# An antibody Fv against an XRE family transcriptional regulator

A largely helical surface that mixes acids and lysines with exposed hydrophobic side chains poses a double problem: a binder must cover the nonpolar patches without stranding the charges beside them. The target here, an XRE family transcriptional regulator from Bacillaceae, offered such a surface.

Target sequence: MRELNLDDLLELADEEDKLLNKKLKISKIIYETMKERNLSMKKVADQIEGIGSANISRIVHGENYKINALLKVLELLDLELEVVSKKVEK

Starting Fv: VH: EVQLVESGGGLVQPGGSLRLSCAASEFSLSLYDMSWVRQAPGKGLEWVSVIDTEGSTAYADSVKGRFTISRDNSKNTLYLQMNSLRAEDTGVYYCARVWFGTLQYWGQGTLVTVSS VL: DIQMTQSPSSLSASVGDRVTITCQASQDIGTDLNWYQQKPGKAPKLLIFDYLNLQTGVPSRFSASGSGTDFTFTISSLQPEDIATYYCHQHHTVHTTFGQGTRLEIK

In silico complex, binder last:
């Protein structure tokens, strides 16, 4: 078992914040789109088979959710997910 | 879970100053707008101030120029500096985490009493 | 600032009753309205945000309706633990405001 010191714990917390920050950016776009269309979480869930309001709430709040749930919500809202490469100098 | 714990309340004379603290746990303050809301004894809720994730601030007219909201992300703590206190500032002060204008999570509050 | 007027200021109802509280805004706020519950001696708790969205963990007996200037909050079957003061809250502007509150008692 690896020993964790204070610096390691601070670095792990920083990475969790980066992950959450990215999810919150996705959440912002989704929730803003929902508000523009006057869609509650329940109304969104009702239009997607197999998706409940709890799944929508997790997406909106940057919690843990399955990628399939996110993609179904994006499709309903006419949004697309695009993955781009970062260039890294060796 | 998300926790917010206010401190720094107490008895102070009119014209005095207090600094309130709100310690956050289980989430990073830097990722959310944060707000202060107060409640005079036996009265309703009154918004006081907000600070957004970029550091921009806003204040209720009743406190503008006297109160300053700030945060220290390294301590995961929100502050409210209250100067030139008046009797009408008496009340319980809550900090709250904000999501799209909604006060999602609230602390337990800290009592400020301004009495001559 | 946008004025929020709640009705009634207080009410008393029996367990199992349907309870309705109204909130009127002095101007159109769209769906930018929340409802909070505050039990005696406790901090407020979010129940419903942005018109219809039930916060996680909030029982389904709580609901809301309305838009624009007229909003309604409903408890479909009152329970003993619902003794509280209820507040509406607009966040259409940065200078967000609350209704004066509705005190609900069980009798």
């Amino acid at each position: 078992m690896r020993e964790l010191n204070l610096d390691d714990l601070l670095e792990l917390a920083d990475e969790e914040d980066k992950l959450l920050n990215k999810k919150l950016k996705i959440s912002k776009i989704i929730y803003e789109t929902m508000k523009e269309r006057n869609l509650s979480m329940k109304k969104v869930a009702d239009q997607i088979e197999g998706i409940g309001s709890a799944n929508i709430s997790r997406i909106v709040h940057g919690e843990n959710y399955k990628i399939n749930a996110l993609l179904k919500v994006l499709e309903l809202l006419d949004l697309e997910l695009e993955v781009v490469s970062k260039k890294v100098e060796k | 879970e998300v926790q917010l714990v206010e401190s720094g309340g107490g008895l102070v004379q009119p014209g005095g100053s207090l600094r309130l603290s709100c310690a956050a746990s289980e989430f990073s303050l830097s990722l959310y707008d944060m707000s202060w809301v107060r409640q005079a004894p036996g009265k309703g809720l009154e918004w006081v101030s907000v600070i957004d994730t970029e550091g921009s601030t806003a204040y209720a007219d009743s406190v503008k120029g006297r109160f300053t909201i700030s945060r220290d992300n390294s301590k995961n703590t929100l502050y409210l500096q209250m100067n030139s206190l008046r009797a009408e500032d008496t009340g319980v002060y809550y900090c709250a985490r904000v999501w799209f204008g909604t006060l999602q999570y609230w602390g337990q509050g800290t009592l400020v009493t301004v009495s001559s | 600032d946008i004025q929020m007027t709640q009705s009634p200021s207080s009410l008393s109802a029996s367990v199992g009753d349907r309870v309705t509280i109204t909130c009127q805004a002095s101007q159109d706020i769209g769906t930018d309205l929340n409802w909070y519950q505050q039990k005696p001696g406790k901090a407020p708790k979010l129940l419903i945000f942005d018109y219809l969205n039930l916060q996680t963990g909030v029982p389904s007996r709580f609901s809301a309706s309305g838009s624009g200037t007229d909003f309604t909050f409903t408890i479909s079957s009152l329970q003993p633990e619902d003794i509280a003061t209820y507040y509406c809250h607009q966040h259409h502007t940065v200078h967000t405001t609350f209704g004066q509150g509705t005190r609900l008692e069980i009798k």

Structures and outcomes alike were computed, not measured, with each change judged by a model's assessment of the interface. Each round altered the incumbent, the best design so far. Numbering is sequential along each chain; antibody residues are marked VH or VL, and unmarked residues are the target's.

Round 1. VH Tyr32Arg replaced a CDR-H1 ring that lay against Leu24. By the model's reckoning, the variant bound about as well as the incumbent, and it was not kept. Arginine still touched Leu24, suggesting that its aliphatic stem could stand in for the ring.

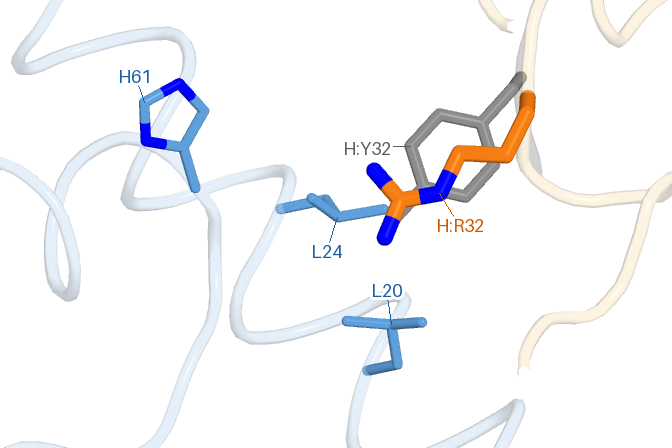
VH Tyr32Arg near Leu20, Leu24 and His61, with the old side chain gray, the new one orange and target residues blue. Each close-up shows one of several predicted models, with close polar atoms joined by dashes; only those that persist from model to model count as bonds in the text.

Round 2. VH Tyr32Leu was paired with VH Trp99Met, which removed a CDR-H3 indole resting on Val60 and His61. Per the model, binding fell steeply, and no reliable pose emerged. Since VH position 32 had tolerated arginine, suspicion fell on the loss of the broad indole, though neither change was tested alone.

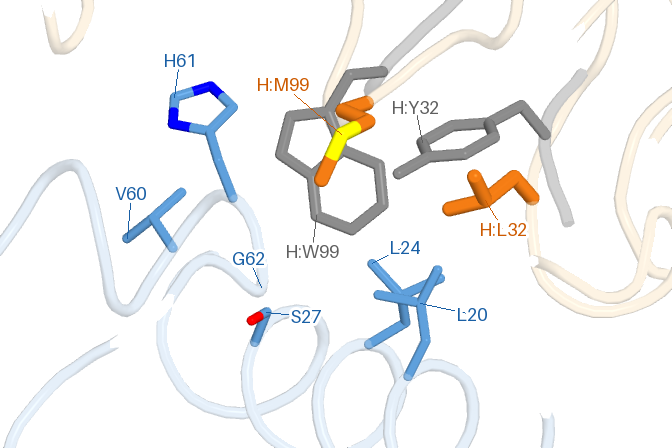
VH Trp99Met and VH Tyr32Leu near Leu24, Val60 and His61.

Round 3. VH Phe100Tyr added a hydroxyl to a ring touching Lys28 and Tyr31. VL Asn53Ser shortened a CDR-L2 residue that nestled against Ser40 and Met41 and hydrogen-bonded to Tyr31 and the Met41 backbone. The variant was predicted to bind far worse and could not be placed with confidence. Serine may have been too short for those bonds, but the two effects were inseparable.

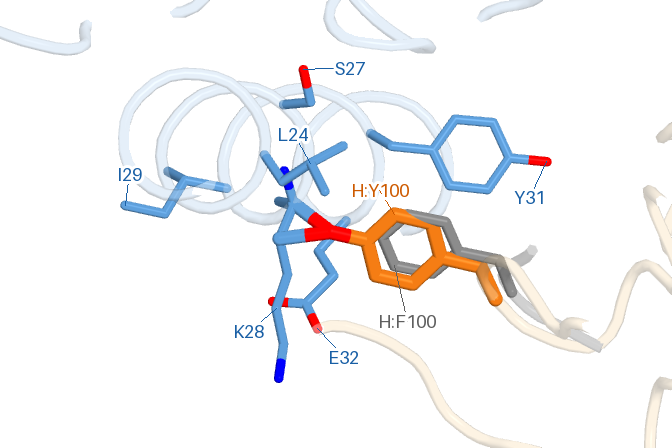
VH Phe100Tyr near Lys28 and Tyr31.

Round 4. VL Asn53Ile, alone, exchanged the same hydrogen-bonding amide for a branched hydrocarbon. The model reckoned this a much weaker binder and found no dependable pose. Isoleucine's side chain cannot satisfy a backbone polar group, so the bond to Met41 was plausibly an anchor.

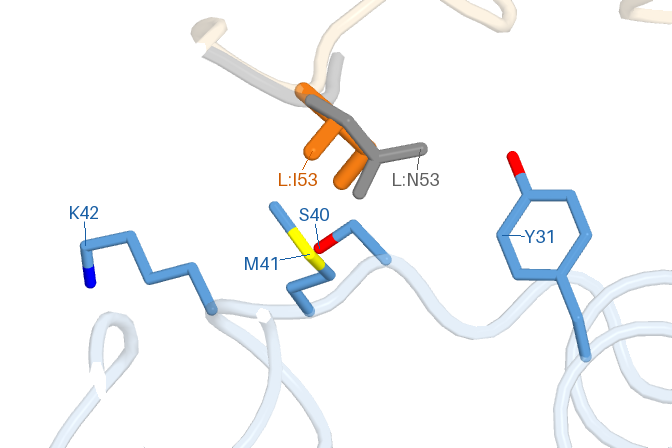
VL Asn53Ile, laid onto the earlier design's pose, near Tyr31, Ser40 and Met41.

Round 5. VH Gln104Phe replaced a CDR-H3 amide that hydrogen-bonded to His61. Modelled binding moved upward, and the variant became the incumbent. The phenyl ring packed against His61, while VH Trp99 left that histidine and gained a hydrogen bond to the Val60 backbone. Aromatic contact apparently served better than an exposed hydrogen bond, perhaps helped by the tryptophan's adjustment.

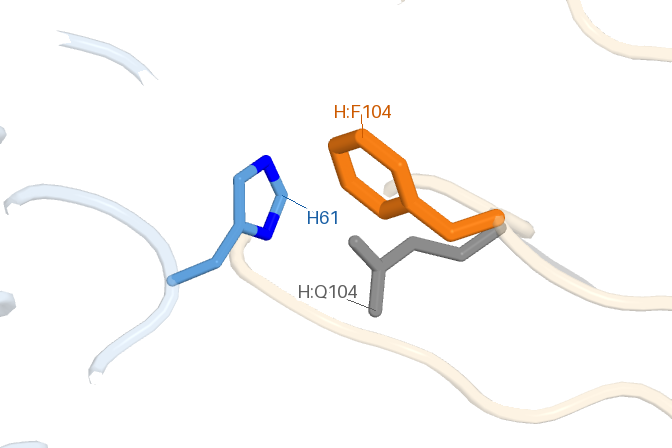
VH Gln104Phe beside His61.

Round 6. VH Ser30Lys and VL Leu52Glu put charges at positions with no steady target contact in the incumbent. The variant was expected to bind better, and both changes were carried forward. The glutamate hydrogen-bonded to Ser40 and formed a salt bridge with Lys43, which also gained a hydrogen bond from VL Tyr51. The new lysine only grazed Asp17. Charge complementarity was the likely benefit, though neither change could claim it alone.

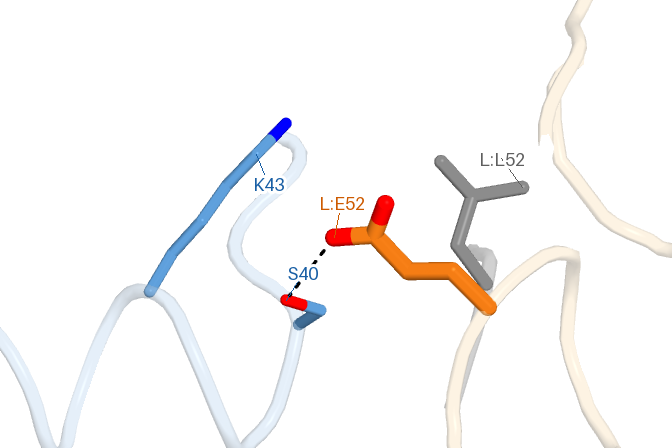
VL Leu52Glu beside Ser40 and Lys43.

Round 7. VL Asp50Leu removed a CDR-L2 carboxylate that lay against Tyr31 and Lys35, hydrogen-bonding to the first and ion-pairing with the second. By the model's reckoning, the variant was a weaker binder than the incumbent. Leucine kept only nonpolar contact with Tyr31, and VL Phe49 lost its hold on that ring. Hydrophobic bulk seemed a poor exchange for well-placed polar bonds.

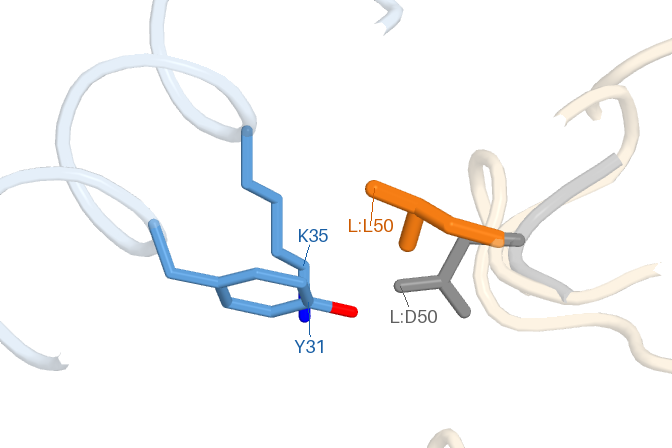
VL Asp50Leu beside Tyr31 and Lys35.

Round 8. VH Phe100Tyr returned, altering a ring that now touched Val60 as well as Lys28 and Tyr31. With it, VL Asn53Leu replaced the amide bonded to the Met41 backbone. Predicted binding dropped sharply, leaving no credible pose. As in round 4, losing the asparagine could have sufficed, so the tyrosine's own effect remained unknown.

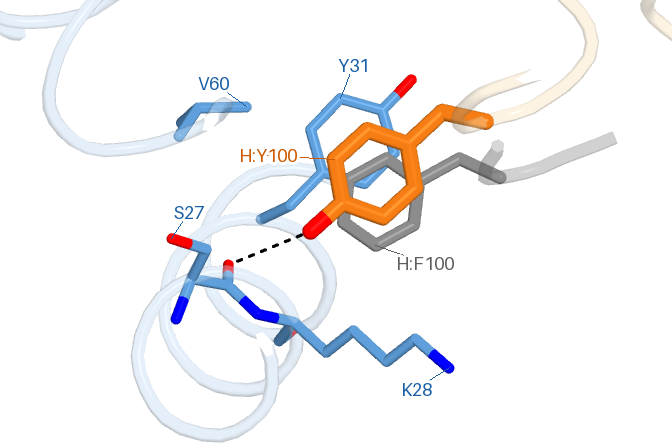
VH Phe100Tyr near Lys28, Tyr31 and Val60.

Round 9. VH Ser28Thr added a methyl to a CDR-H1 residue hydrogen-bonded to Asp17, and VL Asp50Glu lengthened the acid serving Tyr31 and Lys35. The variant probably bound worse, according to the model. Both residues kept their interactions, and threonine added packing against Asp17, so the contacts did not explain the decline.

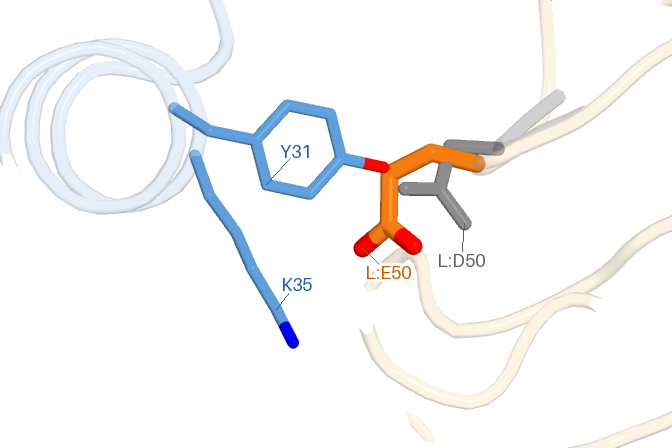
VL Asp50Glu beside Tyr31 and Lys35.

Round 10. VH Leu31Tyr enlarged a side chain seated among Asp17, Leu20 and Asn21, while VL Asp50Tyr replaced the acidic partner of Tyr31 and Lys35. The model judged this a far weaker binder. VH Tyr31 hydrogen-bonded to the Asp17 backbone and reached Leu24 but lost Leu20; VL Tyr50 touched both former partners without either polar bond. Poorer fit at either site could have contributed.

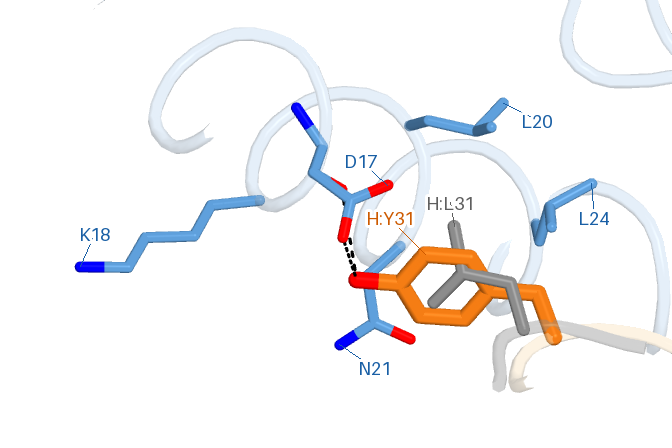
VH Leu31Tyr near Asp17, Leu20, Asn21 and Leu24.

Round 11. VH Ser28Lys replaced the hydroxyl bonded to Asp17, and VL Asn53Gly deleted the side chain against Ser40 and Met41. Per the model, binding moved far downward, with no trustworthy pose. This fitted the earlier replacements of the asparagine and left the lysine's effect unresolved.

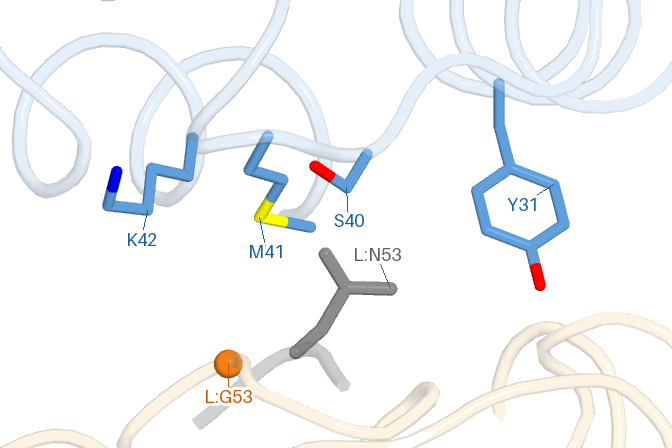
VL Asn53Gly near Tyr31, Ser40 and Met41.

Round 12. VL Phe49Ala truncated a framework ring lying against Tyr31 and Met41. The variant was predicted to bind worse. Alanine made no lasting contact, and although VH Lys30 settled against Asp17, this apparently did not repay the lost hydrophobic cover.

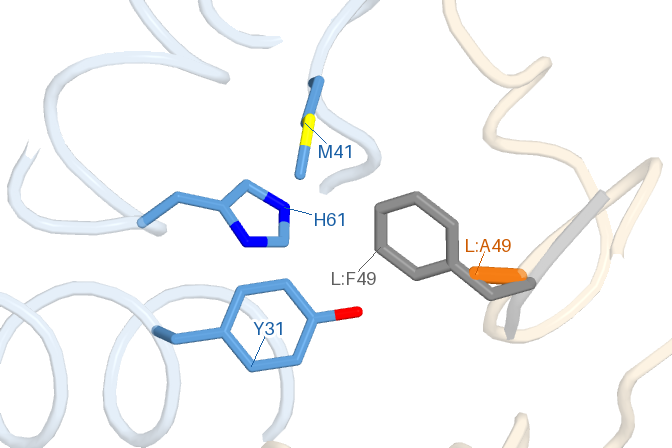
VL Phe49Ala near Tyr31 and Met41.

Round 13. VL Thr31Gly removed a CDR-L1 side chain that brushed Lys35 and Asn38, and VL Tyr51Glu replaced a hydrogen-bond partner of Lys43. The model reckoned the variant about as good a binder as the incumbent, which stayed. Neither new residue engaged the target steadily, while VH Lys30 again leaned on Asp17. Both positions appeared peripheral.

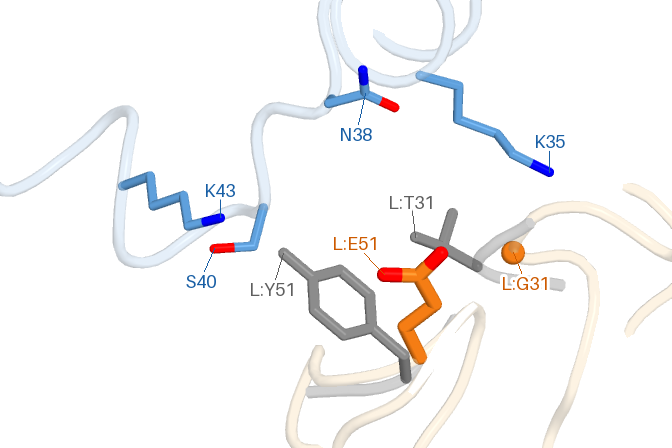
VL Tyr51Glu and VL Thr31Gly near Lys35, Asn38 and Lys43.

Round 14. VH Phe100Asn made the ring against Lys28, Tyr31 and Val60 a small amide, and VL Asp50Ser neutralized the partner of Tyr31 and Lys35. Computed binding moved downward. Asparagine hydrogen-bonded to Lys28 and touched Tyr31 but lost Val60; serine kept its bond to Tyr31 but lost Lys35. VH Lys30 gained a salt bridge to Asp14 and contact with Asp17, which seemingly could not offset the lost ion pair, the reduced nonpolar surface, or both.

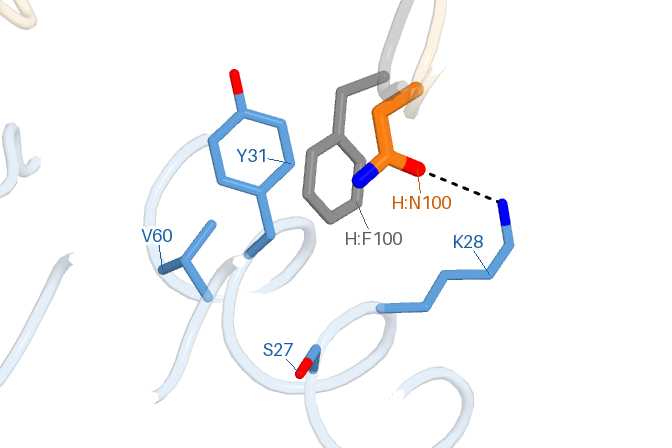
VH Phe100Asn near Lys28, Tyr31 and Val60.

Round 15. VL Asp32Tyr removed a CDR-L1 salt bridge to Lys35, and VL Phe49Lys replaced the ring covering Tyr31 and Met41. The variant was expected to bind much worse, and its placement was uncertain. Trading an acid away and adding a positive charge near Lys35 was plausibly unfavorable, as was losing the ring.

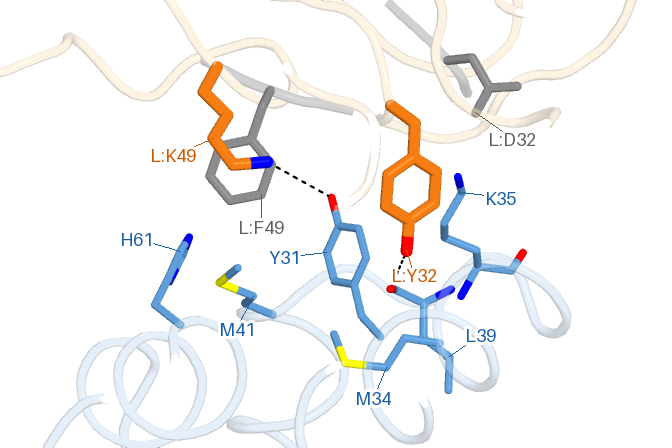
VL Asp32Tyr and VL Phe49Lys near Tyr31, Lys35 and Met41.

Round 16. VH Leu29Ile altered a CDR-H1 residue without steady target contact, and VH Phe100Leu replaced the ring against Lys28, Tyr31 and Val60. By the model's reckoning, the variant was a stronger binder, and it became the incumbent. Leucine retained Lys28 and Tyr31, isoleucine stayed clear of the target, and VH Lys30 paired with Asp14 and lay against Asp17. A better aliphatic fit or a subtly reshaped CDR-H1 could have been responsible.

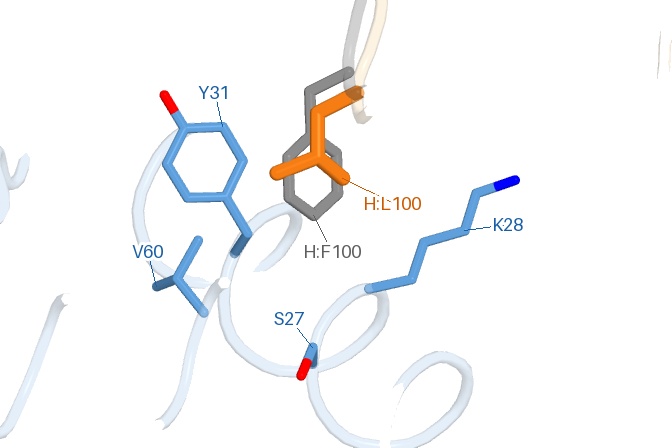
VH Phe100Leu near Lys28, Tyr31 and Val60.

That variant was the best overall, carrying VH Leu29Ile, Ser30Lys, Phe100Leu and Gln104Phe with VL Leu52Glu. It was predicted to bind far better than the starting Fv, although its modelled interface was only moderately confident.

Final Fv: VH: EVQLVESGGGLVQPGGSLRLSCAASEFSIKLYDMSWVRQAPGKGLEWVSVIDTEGSTAYADSVKGRFTISRDNSKNTLYLQMNSLRAEDTGVYYCARVWLGTLFYWGQGTLVTVSS VL: DIQMTQSPSSLSASVGDRVTITCQASQDIGTDLNWYQQKPGKAPKLLIFDYENLQTGVPSRFSASGSGTDFTFTISSLQPEDIATYYCHQHHTVHTTFGQGTRLEIK

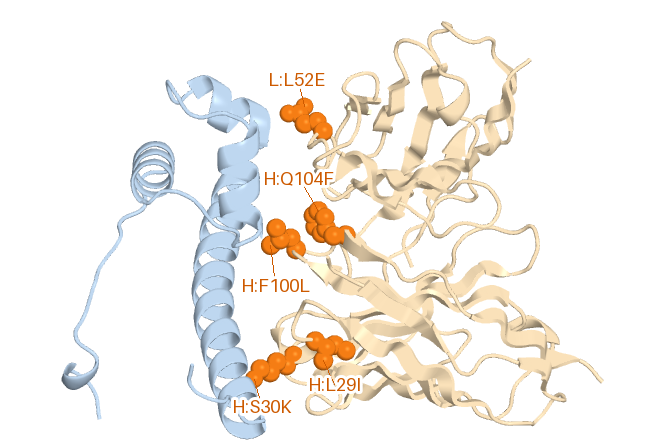
The final complex, with the target pale blue, the binder pale orange and side chains differing from the start as orange spheres.

The predictions favored polar anchors around a hydrophobic center. On VL, they favored Asn53 against the Met41 backbone, Asp50 between Tyr31 and Lys35, and Phe49 over Tyr31 and Met41. On VH, they favored an aromatic ring at 104 against His61 and, less separably, Trp99 beside Leu24 and Val60 and leucines at 31 and 100. At the edges, the best design matched charges: VH Lys30 with Asp14 and Asp17, VL Asp32 with Lys35, and VL Glu52 with Lys43. VH position 32 and VL positions 31 and 51 appeared tolerant. The changes to avoid, on this computed evidence, were stripping the ring from VL Phe49 and replacing VL Asn53 or VL Asp50, where even a variant bearing glutamate fell short.